User: I'm looking at a mostly helical surface of the HTH-type transcriptional regulator GlvR from Thomasclavelia ramosa, where greasy and aromatic side chains sit among charged and polar ones. A nanobody is modelled covering it.
Target sequence: MLINQLDDEIIKNLSQSELYILHYVYDHPDEVIDMSIQELAKAVAFSSATILRFCKKLNFSGFAEFKFALKQQNKEIANLKKPISSMDSITSLYDDID
Starting nanobody: QVQLVESGGGLVQAGDSLRLSCAASGRTYSVLLSGWFRQALGKEREFVAVIIWSIGYTYYTDSVKGRFTISRDNAKNTVYLQMNSLKPEDTAVYYCARNDFLVNPDGSGVEFIDYWGQGTQVTVSS
Which residues meet there?

Reply: Numbering runs sequentially along each chain. In CDR1, the nanobody's L32 packs on the target's L19. In CDR2, I52 meets I11, S54 meets H23 and I55 meets Y26. Y57 packs on L6, D7 and I11 and hydrogen-bonds with D8, including its backbone, while Y59 lies on D8 and K12. Framework K65 forms a salt bridge with D8. In CDR3, N99 hydrogen-bonds to Q16, F101 packs on Y20 and H23, V110 on Y20, and F112 on Q16, S17, Y20 and F46. Every structure and every verdict on binding here is computed; nothing has been measured.

User: Take L32→Q + Y57→R + T58→S, one replacement in CDR1 and two in CDR2. How does this variant fare?

Reply: It is a far poorer predicted binder, so the template stays. The model no longer places the nanobody reliably, which leaves the new contacts unreadable. L32 had packed on the target's greasy L19, and Y57 on L6, D7 and I11 while bonding to D8; T58 only grazed D8. Polar Q probably suits L19 less well than L does, but the three changes can't be separated.

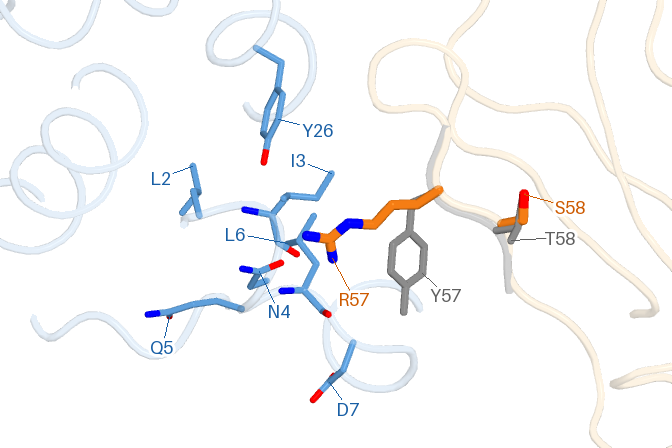
Y57→R + T58→S laid onto the template's pose, with old side chains gray, new ones orange and target residues blue, among them L6, D7 and Y26. Each close-up shows one of several predicted models, with close polar atoms joined by dashes; the text goes by what most predictions agree on, which may be fewer bonds.

User: What about Y59→F in CDR2 + N99→G in CDR3?

Reply: Predicted affinity decreases sharply, and the template is kept. Y59 had rested on the target's D8 and K12, and N99 had hydrogen-bonded to Q16. G has no side chain to make that bond, a likely part of the loss, though the effect of Y59→F isn't isolated. The variant has no dependable placement from which to read replacement contacts.

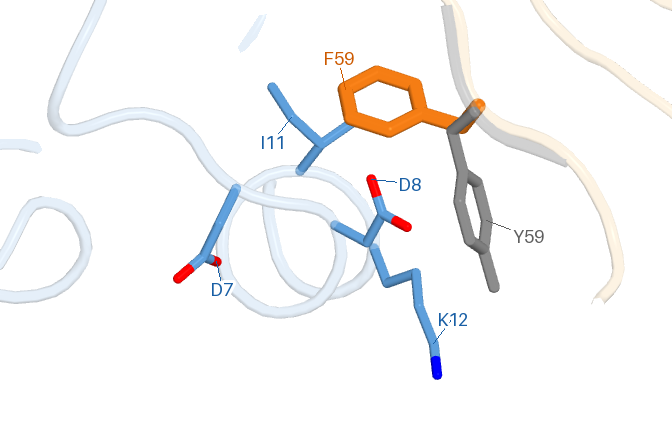
Y59→F laid onto the template's pose, beside target residues D8, I11 and K12.

User: Now a single CDR2 replacement, S54→A. Does it matter?

Reply: Predicted affinity is essentially unchanged, and the template keeps S54. Both side chains pack on the target's H23. The hydroxyl that A lacks seems to contribute little here, which fits its absence from the predicted hydrogen bonds.

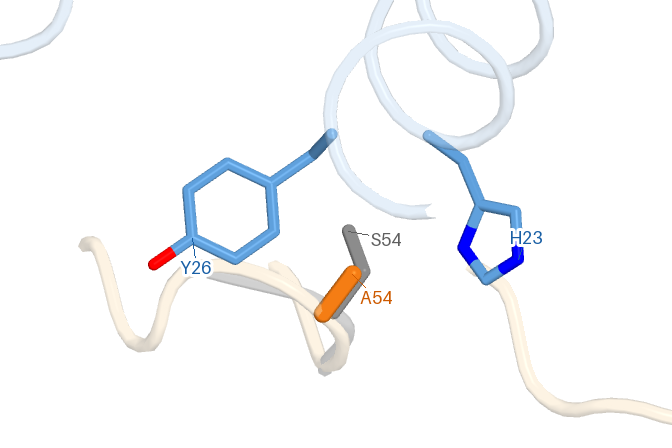
S54→A, shown with target residues H23 and Y26.

User: And L32→I in CDR1 + F112→W in CDR3?

Reply: This variant is a far poorer predicted binder, and it isn't carried forward. In the template, L32 packs on the target's L19, while F112 touches Q16, S17, Y20 and F46. W is larger than F and may not fit among those four residues. That is only an inference, since L32 changes too and the predicted binding arrangement is no longer trustworthy.

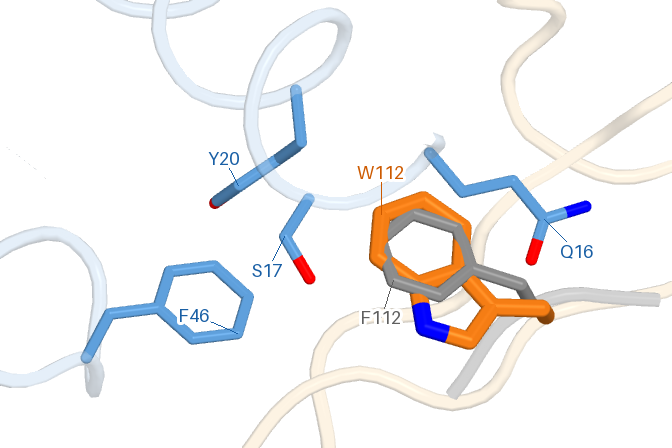
F112→W, shown with target residues Q16, S17, Y20 and F46.

User: Next, L32→V in CDR1 + D114→S near the end of CDR3. What happens?

Reply: Predicted affinity falls by a large margin, leaving the template as it was. L32 had packed on the target's L19, whereas D114 had little contact with Q16. V is greasy like L but smaller, so it may fill the space beside L19 less well. The loss of D114's charge can't be ruled out as a cause, and the uncertain pose doesn't settle the matter.

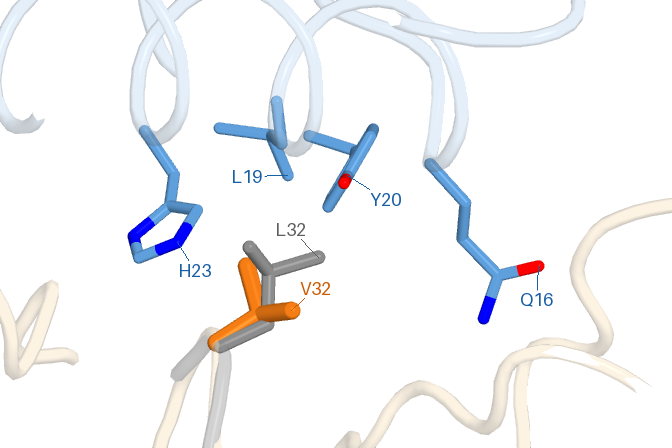
L32→V laid onto the template's pose, near target residues L19, Y20 and H23.

User: Consider V110→P alone, in CDR3.

Reply: It is a better predicted binder, and P110 joins the template. V110 packed on the target's Y20; P110 keeps that contact and adds F46. The extra contact may help, as may proline's stiffness if it steadies the loop, but the model doesn't show which matters.

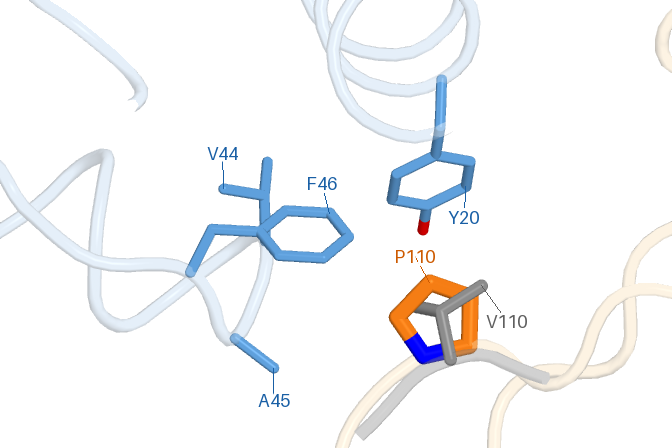
V110→P, shown with target residues Y20, A45 and F46.

User: With P110 in place, what does S108→L do, also in CDR3?

Reply: The variant is a far poorer predicted binder, so S108 remains. S108 makes only slight contact with the target's A45. L is much bulkier and greasier, and probably crowds a spot that tolerates a small side chain. No reliable placement survives to show where L108 would go.

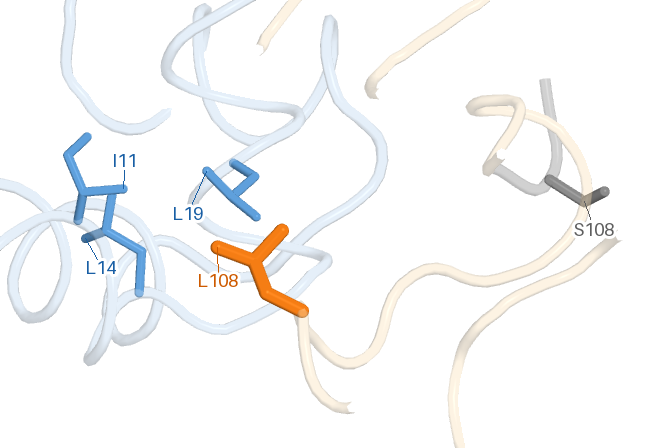
S108→L laid onto the template's pose, with target residues I11, L14 and L19.

User: Try I52→S + Y57→R in CDR2, together with F101→I in CDR3.

Reply: Predicted affinity drops steeply, and none of the three is kept. I52 packed on the target's I11, F101 on Y20 and H23, and Y57 on L6, D7 and I11 with its hydrogen bonds to D8. Together the replacements remove two aromatic rings and one greasy side chain, which probably weakens the packing. How much each contributes is unknown, and the new interface can't be modelled with confidence.

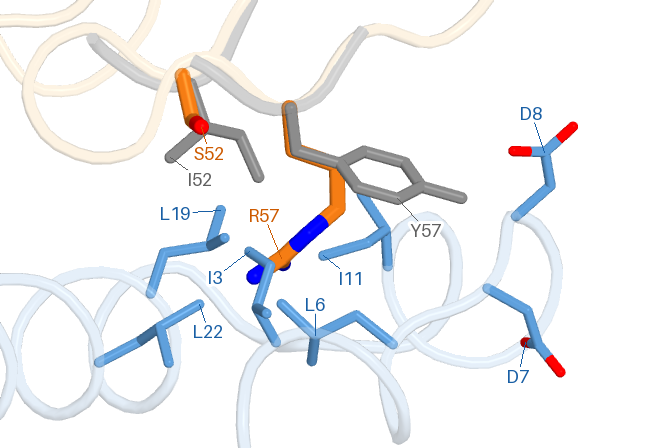
I52→S + Y57→R laid onto the template's pose, near target residues L6, D8, I11 and L19.

User: What about Y57→F in CDR2 + N99→D + S108→I in CDR3?

Reply: This is a far poorer predicted binder; the template is unchanged. F keeps the ring of Y57 but lacks the hydroxyl, so it can't make the side-chain hydrogen bonds to the target's D8. That loss may matter, but N99 also gives up its place beside Q16 to a charged residue, and S108, barely in contact with A45, becomes bulkier. The variant's contacts remain unresolved.

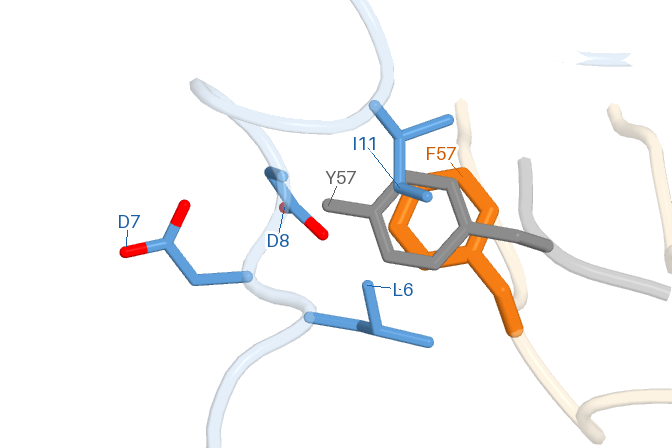
Y57→F, shown with target residues L6, D7, D8 and I11.

User: Now L32→Y by itself, in CDR1.

Reply: Predicted affinity decreases greatly, and L32 stays. In the current template, L32 packs on both L19 and H23 of the target. Y is greasy in part, but larger and carrying a polar hydroxyl, so it probably fits this spot poorly. Here the loss belongs to position 32 alone, even though the model can't say where Y32 would settle.

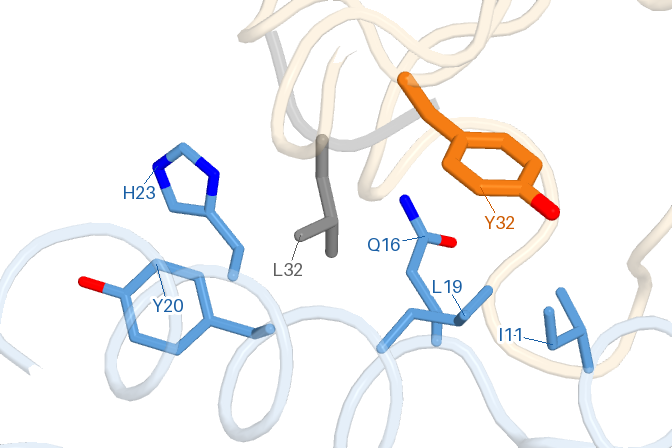
L32→Y, shown with target residues L19, Y20 and H23.

User: In CDR3, how does F101→V + G109→F + F112→S do?

Reply: It is a far poorer predicted binder and is set aside. F101 had packed on the target's Y20 and H23, and F112 on Q16 and Y20, while G109 made only faint contact with A45. Losing two aromatic side chains near Y20 is a plausible cause, but a bulky F at 109 could also do harm. No firm pose remains to tell them apart.

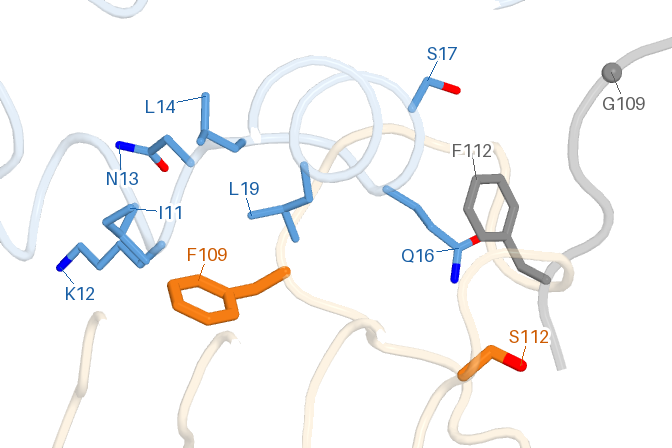
G109→F + F112→S laid onto the template's pose, near target residues Q16, S17 and L19.

User: And Y59→R in CDR2 + P110→W in CDR3?

Reply: Predicted affinity falls far below the template's, so Y59 and P110 both remain. Y59 packs on the target's D8 and K12, and P110 on Y20 and F46. R brings a positive charge close to K12, which may repel it, although D8 could attract it. W is also far larger than P, and without a credible pose the blame can't be divided.

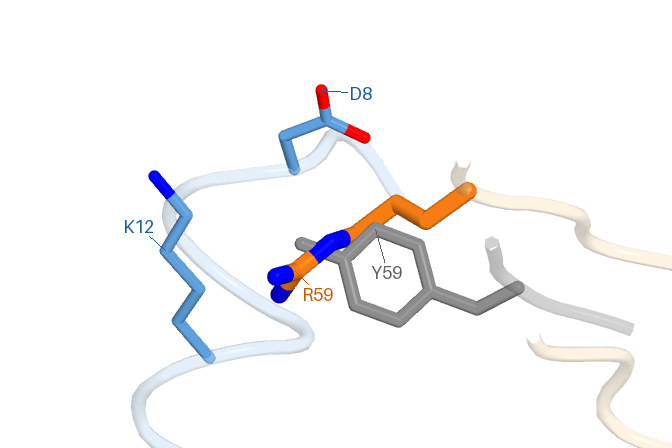
Y59→R, shown with target residues D8 and K12.

User: Next is N104→D + P110→I, both in CDR3.

Reply: This variant is a poorer predicted binder, though it still has a readable pose, and the template holds. I110 packs on the target's Y20 and F46, just as P110 does, and residue 104 has no steady target contact before or after. The listed contacts therefore don't explain the loss. The pose shifts, and I's greater flexibility compared with P may play a part.

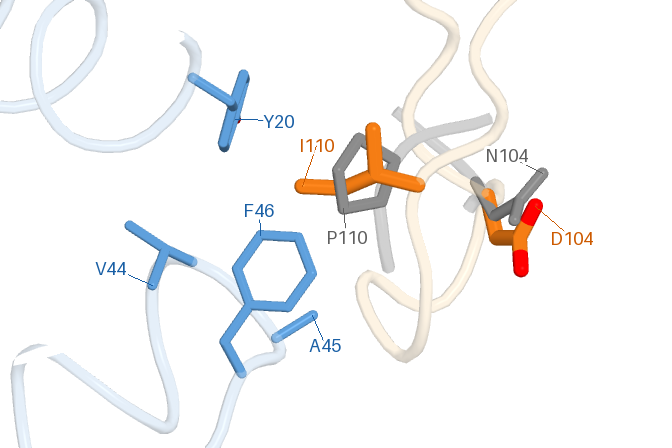
N104→D + P110→I, shown with target residues Y20, A45 and F46.

User: What about Y59→L in CDR2 + N99→L in CDR3?

Reply: It is a better predicted binder, and both replacements enter the template. L59 still packs on the target's D8 and K12. L99 trades N99's hydrogen bond to Q16 for packing on the same residue. Elsewhere, L32 gains contact with Y20 and F112 with S17. The added greasy packing probably helps, but the pair's benefit can't be assigned to either change.

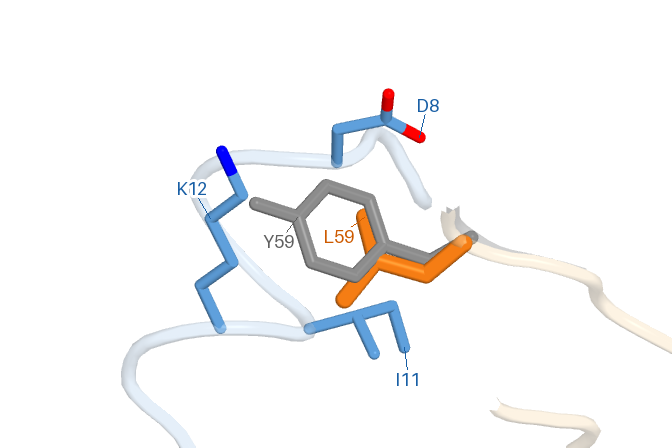
Y59→L, shown with target residues D8, I11 and K12.

User: From that template, consider L99→N + S108→L in CDR3.

Reply: Predicted affinity decreases by a wide margin, and L99 and S108 stay. L99 packs on the target's Q16, while S108 hardly meets A45. Bulky L at 108 is the likelier problem, since the same replacement alone was also far poorer in an earlier template. Whether N99 adds to the harm is unclear, as its contacts can't be read.

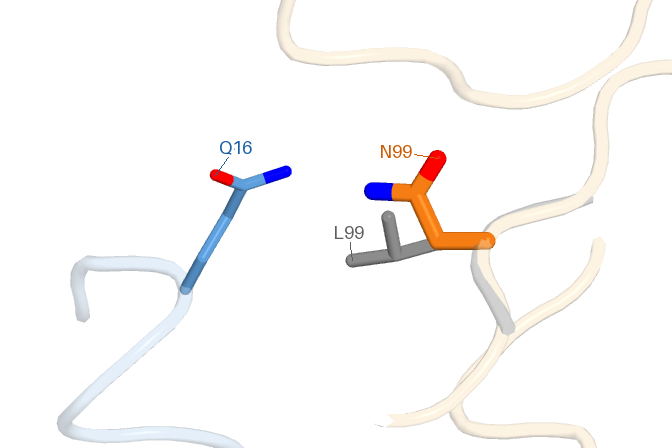
L99→N laid onto the template's pose, beside target residue Q16.

User: Then L32→R in CDR1 + I55→P in CDR2 + F112→P in CDR3?

Reply: The result is a far poorer predicted binder, and the template doesn't change. L32 packs on the target's L19, Y20 and H23, I55 on Y26, and F112 on Q16, S17, Y20 and F46. A charged R is probably a bad match for the greasy part of this surface. The two prolines alter other contact points at the same time, so the damage is shared in unknown proportions and the pose is lost.

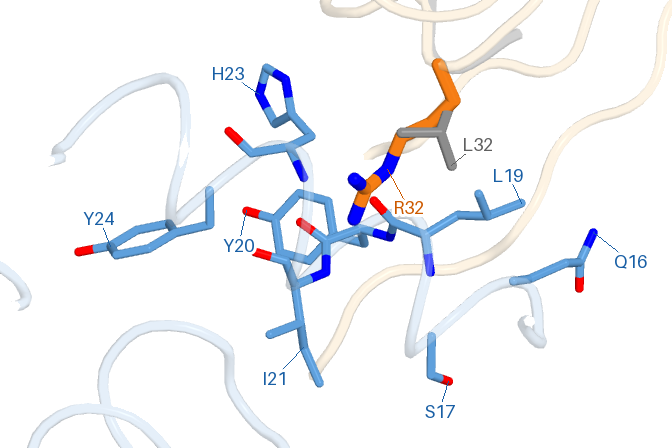
L32→R laid onto the template's pose, near target residues L19, Y20 and H23.

User: And S54→A + I55→L in CDR2, with L99→I in CDR3?

Reply: Predicted affinity increases, and all three are carried forward. A54 packs on the target's H23, where S54 had only grazed H23 and Y26. L55 keeps Y26 and adds L22, while I52 gains L19. There are costs: I99 touches Q16 only lightly, and F112 loses F46. The extra greasy packing in CDR2 probably outweighs them, though no single replacement can take the credit.

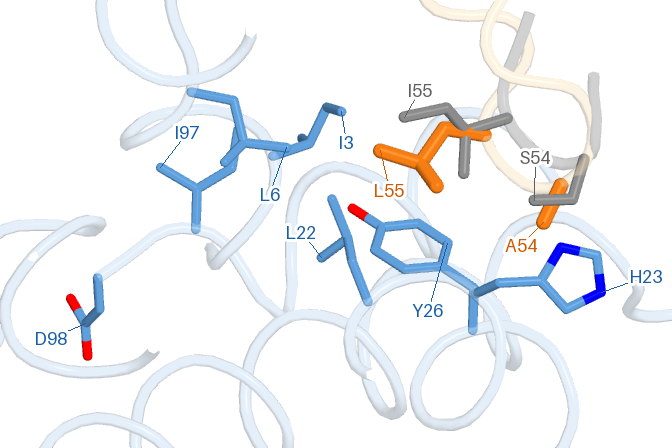
S54→A + I55→L, shown with target residues L22, H23 and Y26.

User: Which design is best overall, and what does it carry?

Reply: The template from that trial is the best, and it is a far better predicted binder than the starting design. It carries S54→A, I55→L, Y59→L, N99→I and V110→P, and its predicted interface is confident.
Final nanobody: QVQLVESGGGLVQAGDSLRLSCAASGRTYSVLLSGWFRQALGKEREFVAVIIWALGYTLYTDSVKGRFTISRDNAKNTVYLQMNSLKPEDTAVYYCARIDFLVNPDGSGPEFIDYWGQGTQVTVSS

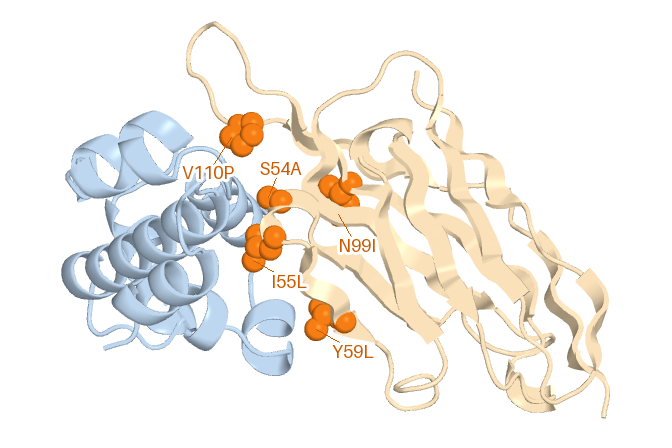
The whole final complex, with the target pale blue, the nanobody pale orange and the side chains that differ from the start shown as orange spheres.

User: So what does this target want from a binder?

Reply: The predictions favor a greasy core with a few well-placed polar contacts. At nanobody position 32, they favor L against the target's L19, Y20 and H23. Y there was far poorer on its own, and Q, I, V and R all appeared in far poorer combinations. In CDR2, I52 and L55 supply greasy packing on I11, L19, L22 and Y26, and a small A at 54 suits H23, though swapping S for A alone changed little.

Y57 looks worth keeping for both its ring and its hydrogen bonds to D8: R and F appeared only in far poorer variants, always with other changes. K65 offers D8 a salt bridge, but no variant tested it. L at 59 came with a gain, while F and R came with large losses, each alongside another replacement.

In CDR3, aromatic F101 and F112 cover Y20 and its neighbors. Their replacements all came in far poorer combinations, including the larger W at 112. P at 110 is favored over V by a direct comparison; I and W did worse, but with partners. Position 99 seems more open, since L and I both appeared in better variants and the final I99 makes little contact.

What to avoid most clearly is bulk at 108, where L alone was far poorer. Polar or charged side chains facing the greasy patch also look risky, though that evidence comes from combined changes. All of this is guidance from models, and whether any of these designs really binds remains unknown.